Editing a nanobody against a Bacteroidota HPt domain-containing protein

The target is an HPt domain-containing protein from Bacteroidota: MNSGANHNHFAFSHPFNDQYINELYDNDPILIDETFGDVIREYSPMLQDVFVCYRAGDIRALRSAIHRIKPLLGYVGLTSIQSECQQFESNCERDVFPSLHDDFATLSANLTSAKALIEGEKARLEAFLNSR

The starting nanobody, numbered sequentially rather than by an antibody scheme: QVQLQESGGGLVQAGGSLRLSCAVSGITVSDYFMYWYRQAPGKQRELVAIILDEGTTDYADSAKGRFTISRDNTKNTVYLQMDNLKPEDTAVYYCNALNEDGRYWGQGTQVTVSS

Structure prediction before any mutation:
Amino acid sequence: MNSGANHNHFAFSHPFNDQYINELYDNDPILIDETFGDVIREYSPMLQDVFVCYRAGDIRALRSAIHRIKPLLGYVGLTSIQSECQQFESNCERDVFPSLHDDFATLSANLTSAKALIEGEKARLEAFLNSR
Amino acid sequence: QVQLQESGGGLVQAGGSLRLSCAVSGITVSDYFMYWYRQAPGKQRELVAIILDEGTTDYADSAKGRFTISRDNTKNTVYLQMDNLKPEDTAVYYCNALNEDGRYWGQGTQVTVSS
């Protein structure tokens, strides 16, 4: 996917927020690629910690685990999922059965799917960089 | 291929009992949080019961004391025992599985409670 007459600009695909990413990193695709790599390395342990806290029934720890993974979604431009993290943080200590569990199931499924999205988009970006 | 297949629904008079089954293939139920949801016509789907992968259970207020979620790991099956049924329990009941690997839904089974 190209950004039209962008002189070899990489265009991030849905659901990545292309404009947000390019504004955040001043259109520097090498910095973006490094950042995606850093996020990928940190992501799985943080996602695992989210599920550990949920299993323990420790709602404050769960909120903290979501708080920690949330900026990783922002760094790679998954801004809708980042917003869902923010909403869960805001509500989870007031939520009770059933809303807490239903909200967690929705958010955690999206967080789980995000790993593959980030890896796939990084691969697309690497291919672009190698073809320049 | 992951499949969740609910069964055991039907028509029952108020005060009666049903046992719903969710037969699962492609995943091991003890590795997942297992849920029963229900959805009545014109209403939002609501969570009824949960059994965590370690076996801890919890229930909606409307189900407490009447419904029991359980699982049989040798049959890879989750159950919802529903006792003292009321017309308000009329809904399509859905099984759902969730863990770090994903989320999976069944197709649903109809429960109808006549007065």

All structures and binding effects here are computed predictions, not experimental measurements.

For this binder, R103F is predicted to hinder binding. The CDR3 arginine lies against target A105 and A109, while phenylalanine keeps only A109. Other contacts appear, but a flexible side chain seems to follow this helix better than a rigid ring. The starting design remains the incumbent.

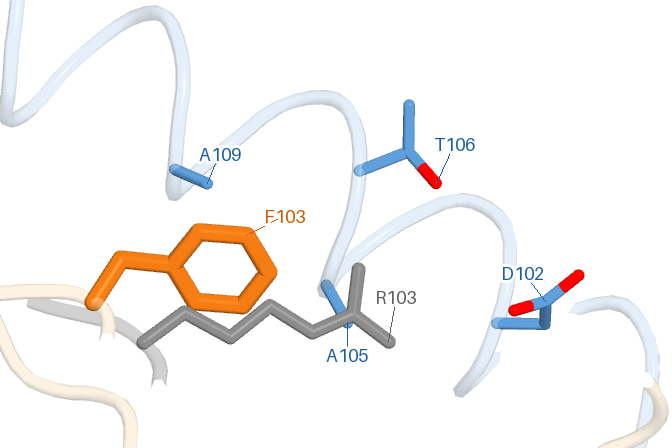
R103F beside target D102, A105, T106 and A109, with the old side chain gray, the new one orange and target residues blue. Each close-up shows one of several predicted models, with close polar atoms joined by dashes; only those that persist from model to model count as bonds in the text.

With N99T, the mutant is predicted to fall far short of the incumbent. This CDR3 asparagine only grazes target F51 and T112, so the damage is probably indirect. Its neighbour E100 loses its packing on target F51, salt bridge to R55 and backbone hydrogen bond to T112, suggesting that the branched threonine reshapes the loop.

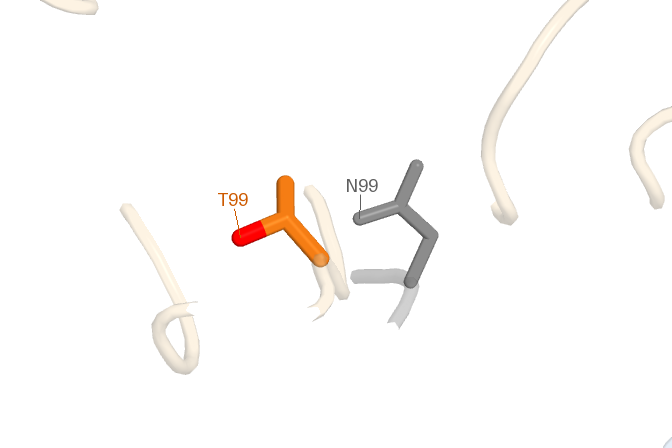
N99T, with the old binder laid onto the new pose and no target residue near enough to draw.

Bearing L98A and D101R in CDR3, the binder is expected to bind less strongly. Alanine gives up leucine's contact with target A105, while binder position 101 skims target T112 either way. Framework contacts with target F97 and P98 also disappear. The shortened side chain is a plausible cause, but the two edits cannot be separated.

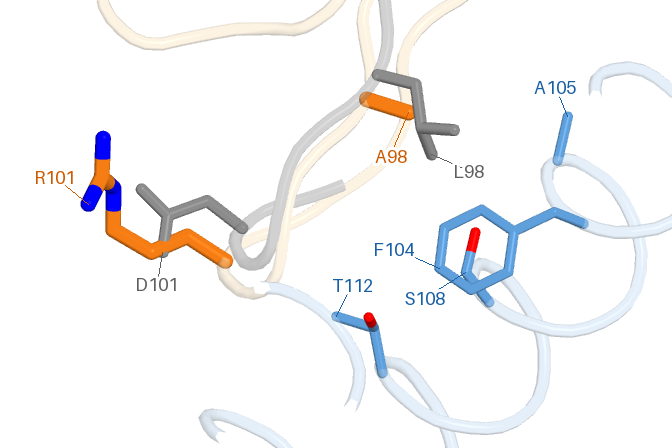
L98A and D101R with target F104, A105, S108 and T112.

The prediction for D53Q is a setback. In CDR2, aspartate forms a salt bridge with target R55. Glutamine still rests against that arginine and hydrogen bonds to it, so the missing negative charge is the likely cost.

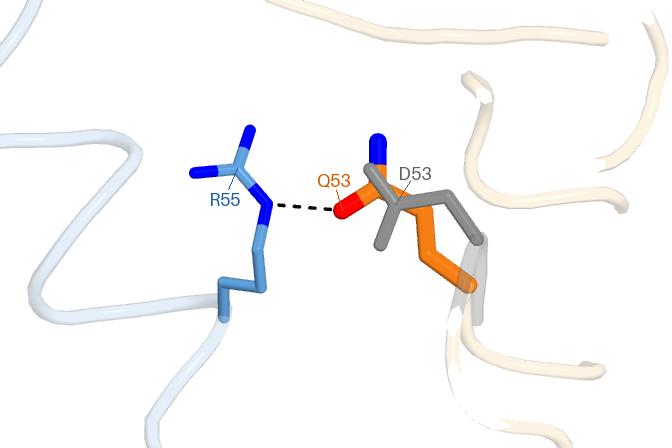
D53Q with target R55.

For this binder, E54G with E100I is predicted to help binding. In CDR2, glycine gives up only a glancing contact with target R55. In CDR3, isoleucine trades glutamate's hydrogen bond to target Q48 and salt bridge to R55 for packing across target L47, Q48 and F51, keeping the backbone hydrogen bond to T112. That largely nonpolar patch plausibly prefers a hydrophobic partner, though neither edit is tested alone. Both carry forward.

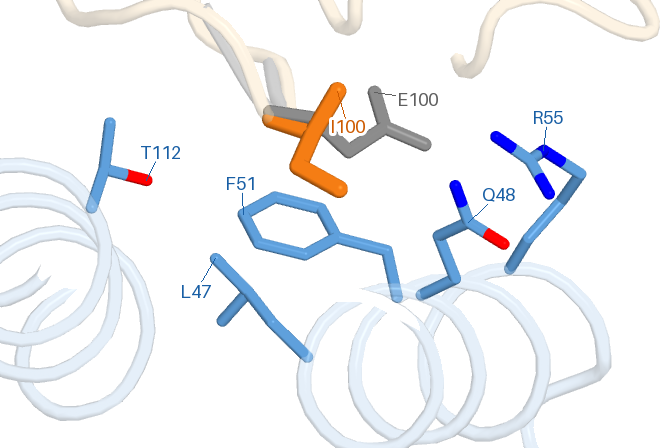
E100I with target L47, Q48, F51, R55 and T112.

With L52F, the mutant is predicted to outperform the incumbent. The CDR2 leucine reaches only target R55, whereas phenylalanine spans Y54, R55 and H101, all flat groups that suit an aromatic ring. Binder Y35 now meets target A105, and binder D58 meets target P98 and hydrogen bonds to H101. These gains apparently outweigh packing lost elsewhere on target F97 and P98, and the edit is kept.

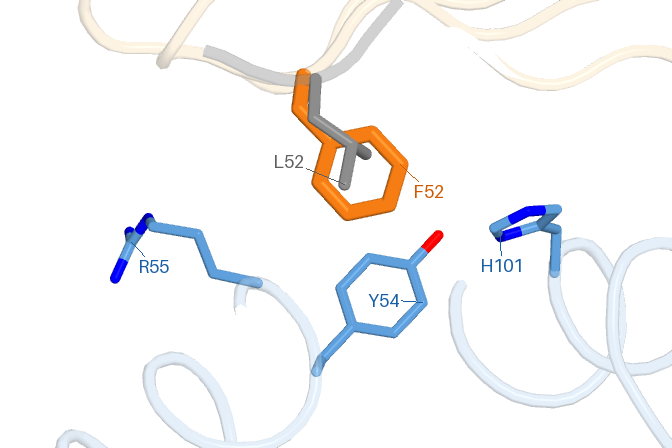
L52F with target Y54, R55 and H101.

Bearing G102H, the binder is expected to bind far less strongly. Both residues merely brush target T112, but binder D53 loses its packing on target R55, and binder L98 loses target F104. Glycine may allow a CDR3 backbone shape that histidine cannot easily adopt.

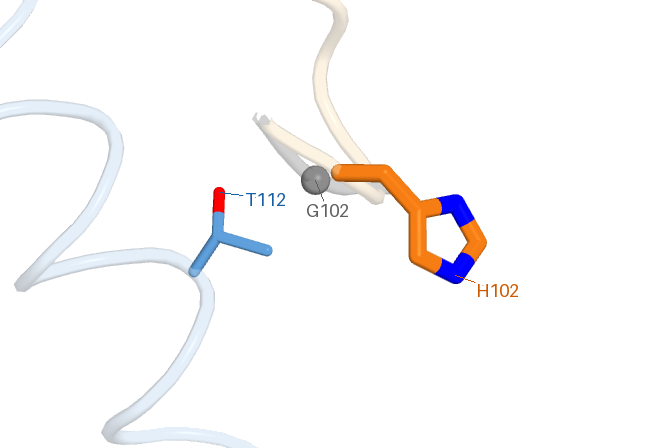
G102H with target T112.

The prediction for Y35F is an improvement. Removing this CDR1 hydroxyl removes a hydrogen bond to target Y54, while the ring stays against target A105. The contacts alone do not explain the gain, although burying a hydroxyl can cost more than its hydrogen bond repays. This mutant becomes the incumbent.

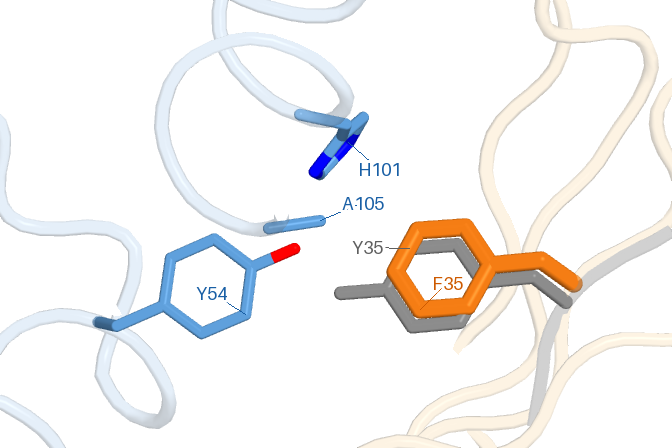
Y35F with target Y54, H101 and A105.

For this binder, F33Y with L98T is predicted to hinder binding severely. In the incumbent, CDR1 F33 sits against target F51, Y54 and R55, and CDR3 L98 against target F104 and A105. Each edit brings a hydroxyl to a mostly nonpolar contact, which may be the trouble, but the mutant cannot be placed reliably enough to tell.

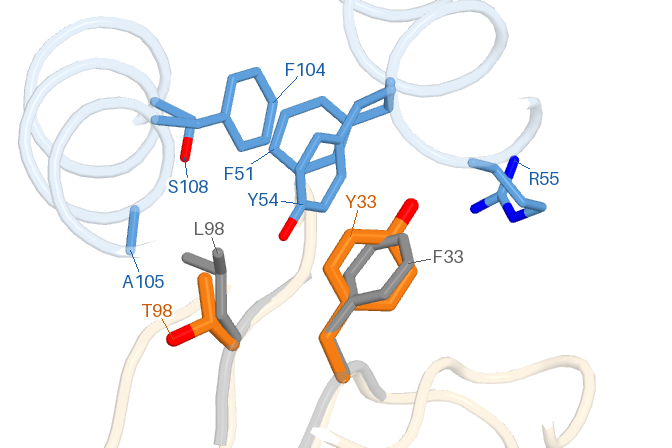
F33Y and L98T laid onto the earlier design's pose, with target F51, Y54, R55, F104, A105 and S108.

With L98V, the mutant is predicted to perform about like the incumbent. Valine loses leucine's packing on target F104 and only skims A105 and S108, while binder F35 picks up target H101. A somewhat smaller aliphatic residue seems tolerable here, but leucine stays.

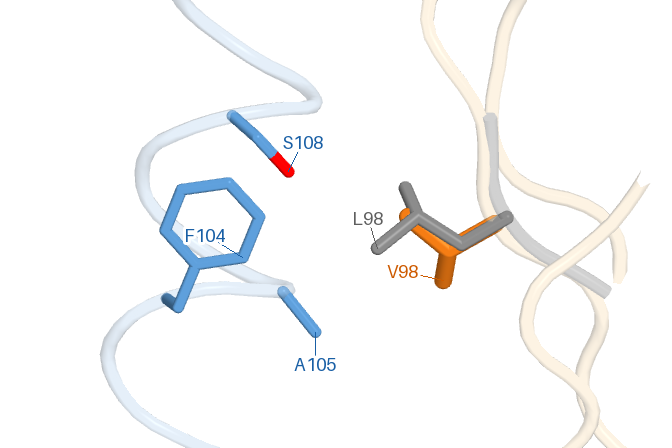
L98V with target F104, A105 and S108.

Bearing Y59F and L98P, the binder is expected to bind far less strongly. No dependable bound structure emerges. CDR2 Y59 has only marginal contact with target P98, so suspicion falls on the new proline, which replaces the leucine facing target F104 and A105 and constrains the CDR3 backbone. The pairing leaves that unproven.

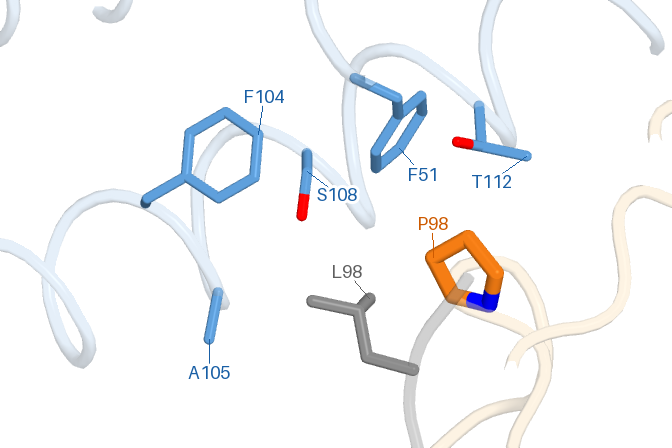
L98P with target F51, F104, A105, S108 and T112.

The prediction for F33E is a large setback. Glutamate gains a salt bridge to target R55 but abandons target F51 and Y54, and binder D58 slips off target P98. A new charge pair appears to be a poor exchange for a ring covering two aromatic residues.

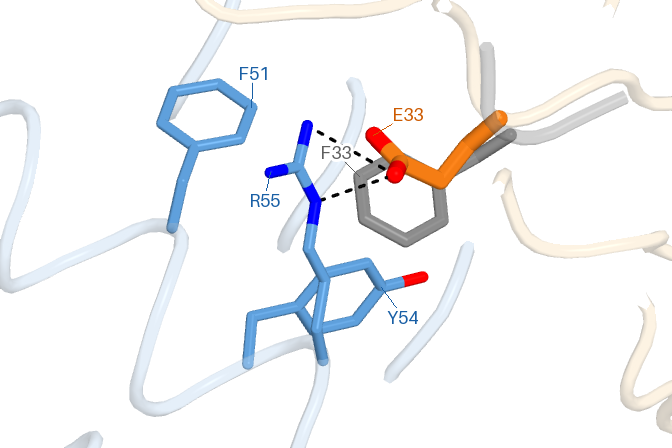
F33E with target F51, Y54 and R55.

For this binder, L98F is predicted to hinder binding. Phenylalanine retains target F104 and A105 and adds F51 and Y54, so lost contacts do not explain the result. The ring may crowd a space better suited to leucine or valine.

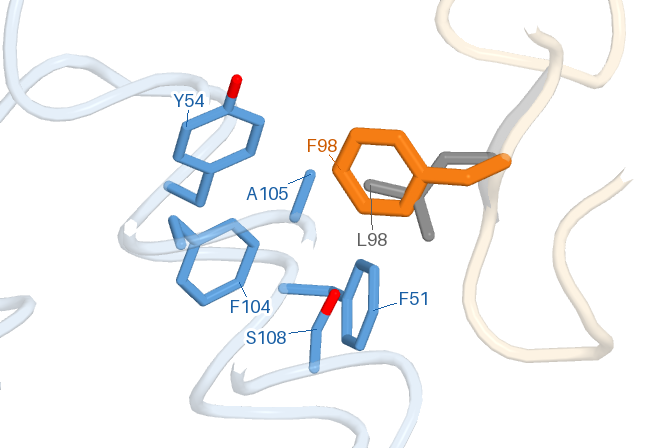
L98F with target F51, Y54, F104, A105 and S108.

With L98G, the mutant is predicted to underperform the incumbent by a wide margin, and its position on the target is uncertain. Glycine leaves no side chain to cover target F104 and A105, and probably loosens the base of CDR3 too.

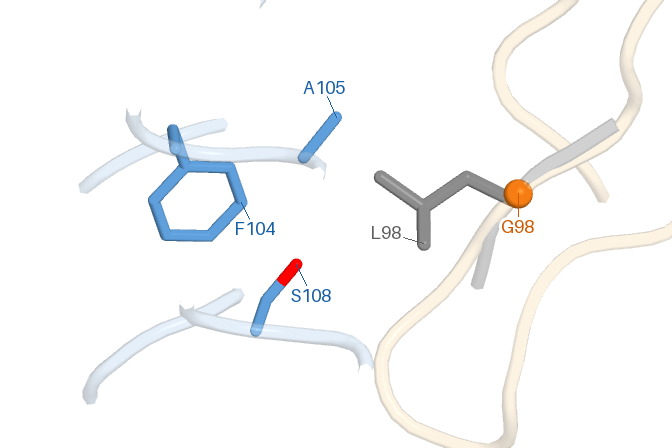
L98G laid onto the earlier design's pose, with target F104, A105 and S108.

Bearing F52L and D53T, the binder is expected to bind much less strongly. Leucine loses target H101 and hardly reaches Y54 or R55, while threonine drops the salt bridge to R55. Both CDR2 edits probably contribute, given the earlier single edits at these positions.

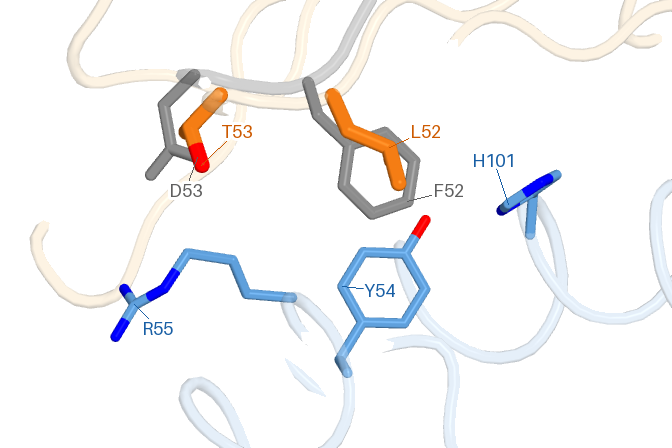
F52L and D53T with target Y54, R55 and H101.

The prediction for L98T alone is a large setback. Threonine leaves target F104 and A105 for a faint contact with S108, and binder F35 also loses target A105. Valine has nearly the same shape and is tolerated, which points to the polar hydroxyl as the problem.

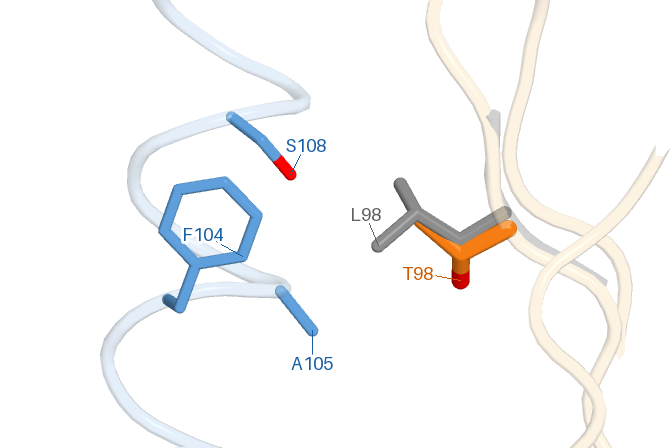
L98T with target F104, A105 and S108.

For this binder, I50D with N99M is predicted to hinder binding greatly, with no trustworthy pose to inspect. Aspartate puts a charge where CDR2 isoleucine leans on target H101, and methionine replaces the CDR3 asparagine that already looks sensitive to change. Either or both could be responsible.

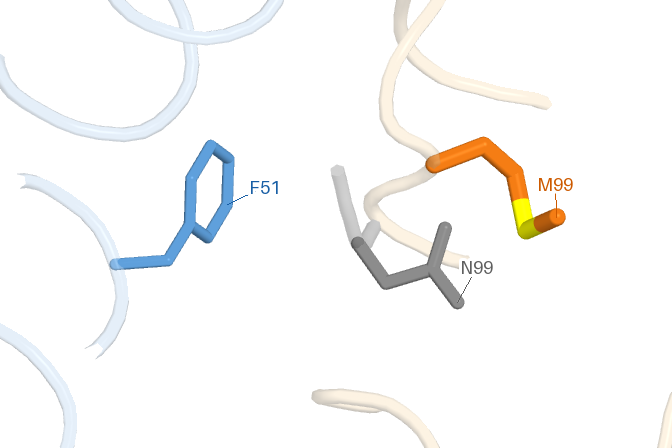
N99M laid onto the earlier design's pose, with target F51.

The best design carries Y35F, L52F, E54G and E100I, has a confidently modelled interface and is predicted to bind far better than the start: QVQLQESGGGLVQAGGSLRLSCAVSGITVSDYFMFWYRQAPGKQRELVAIIFDGGTTDYADSAKGRFTISRDNTKNTVYLQMDNLKPEDTAVYYCNALNIDGRYWGQGTQVTVSS

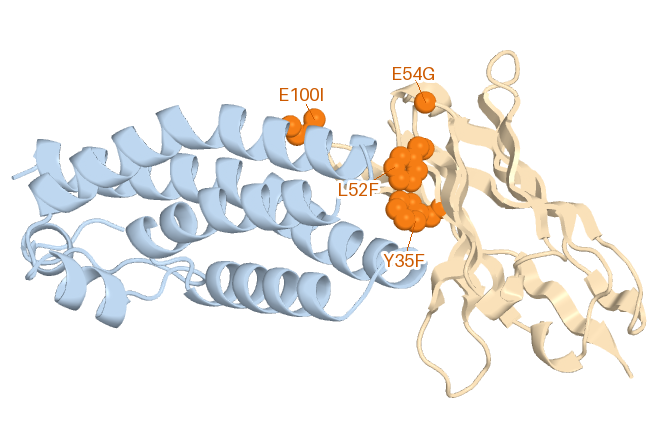
The final complex, with the target pale blue, the binder pale orange and side chains that differ from the start as orange spheres.

The predictions favor nonpolar side chains fitted closely to this helical face. That means phenylalanine at binder positions 33 and 52 around target Y54 and R55, and phenylalanine over tyrosine at binder 35 against target A105. Binder 98 wants a medium aliphatic residue, leucine or valine, facing target F104 and A105. Isoleucine at binder 100 covers target L47, Q48 and F51, though its benefit is seen only together with E54G.

Around that core, the predictions favor keeping binder D53 paired with target R55, binder R103 along target A105 and A109, and binder N99 and G102, probably for loop shape. The modelled interface also includes binder Y37 hydrogen bonded to target D102, and binder L47, I50 and D58 against target H101, none of them edited in isolation. They disfavor polar, tiny or bulky residues at binder 98, and probably proline there, along with trading the ring at binder 33 for a salt bridge or assuming that a loop residue with little target contact is free to change.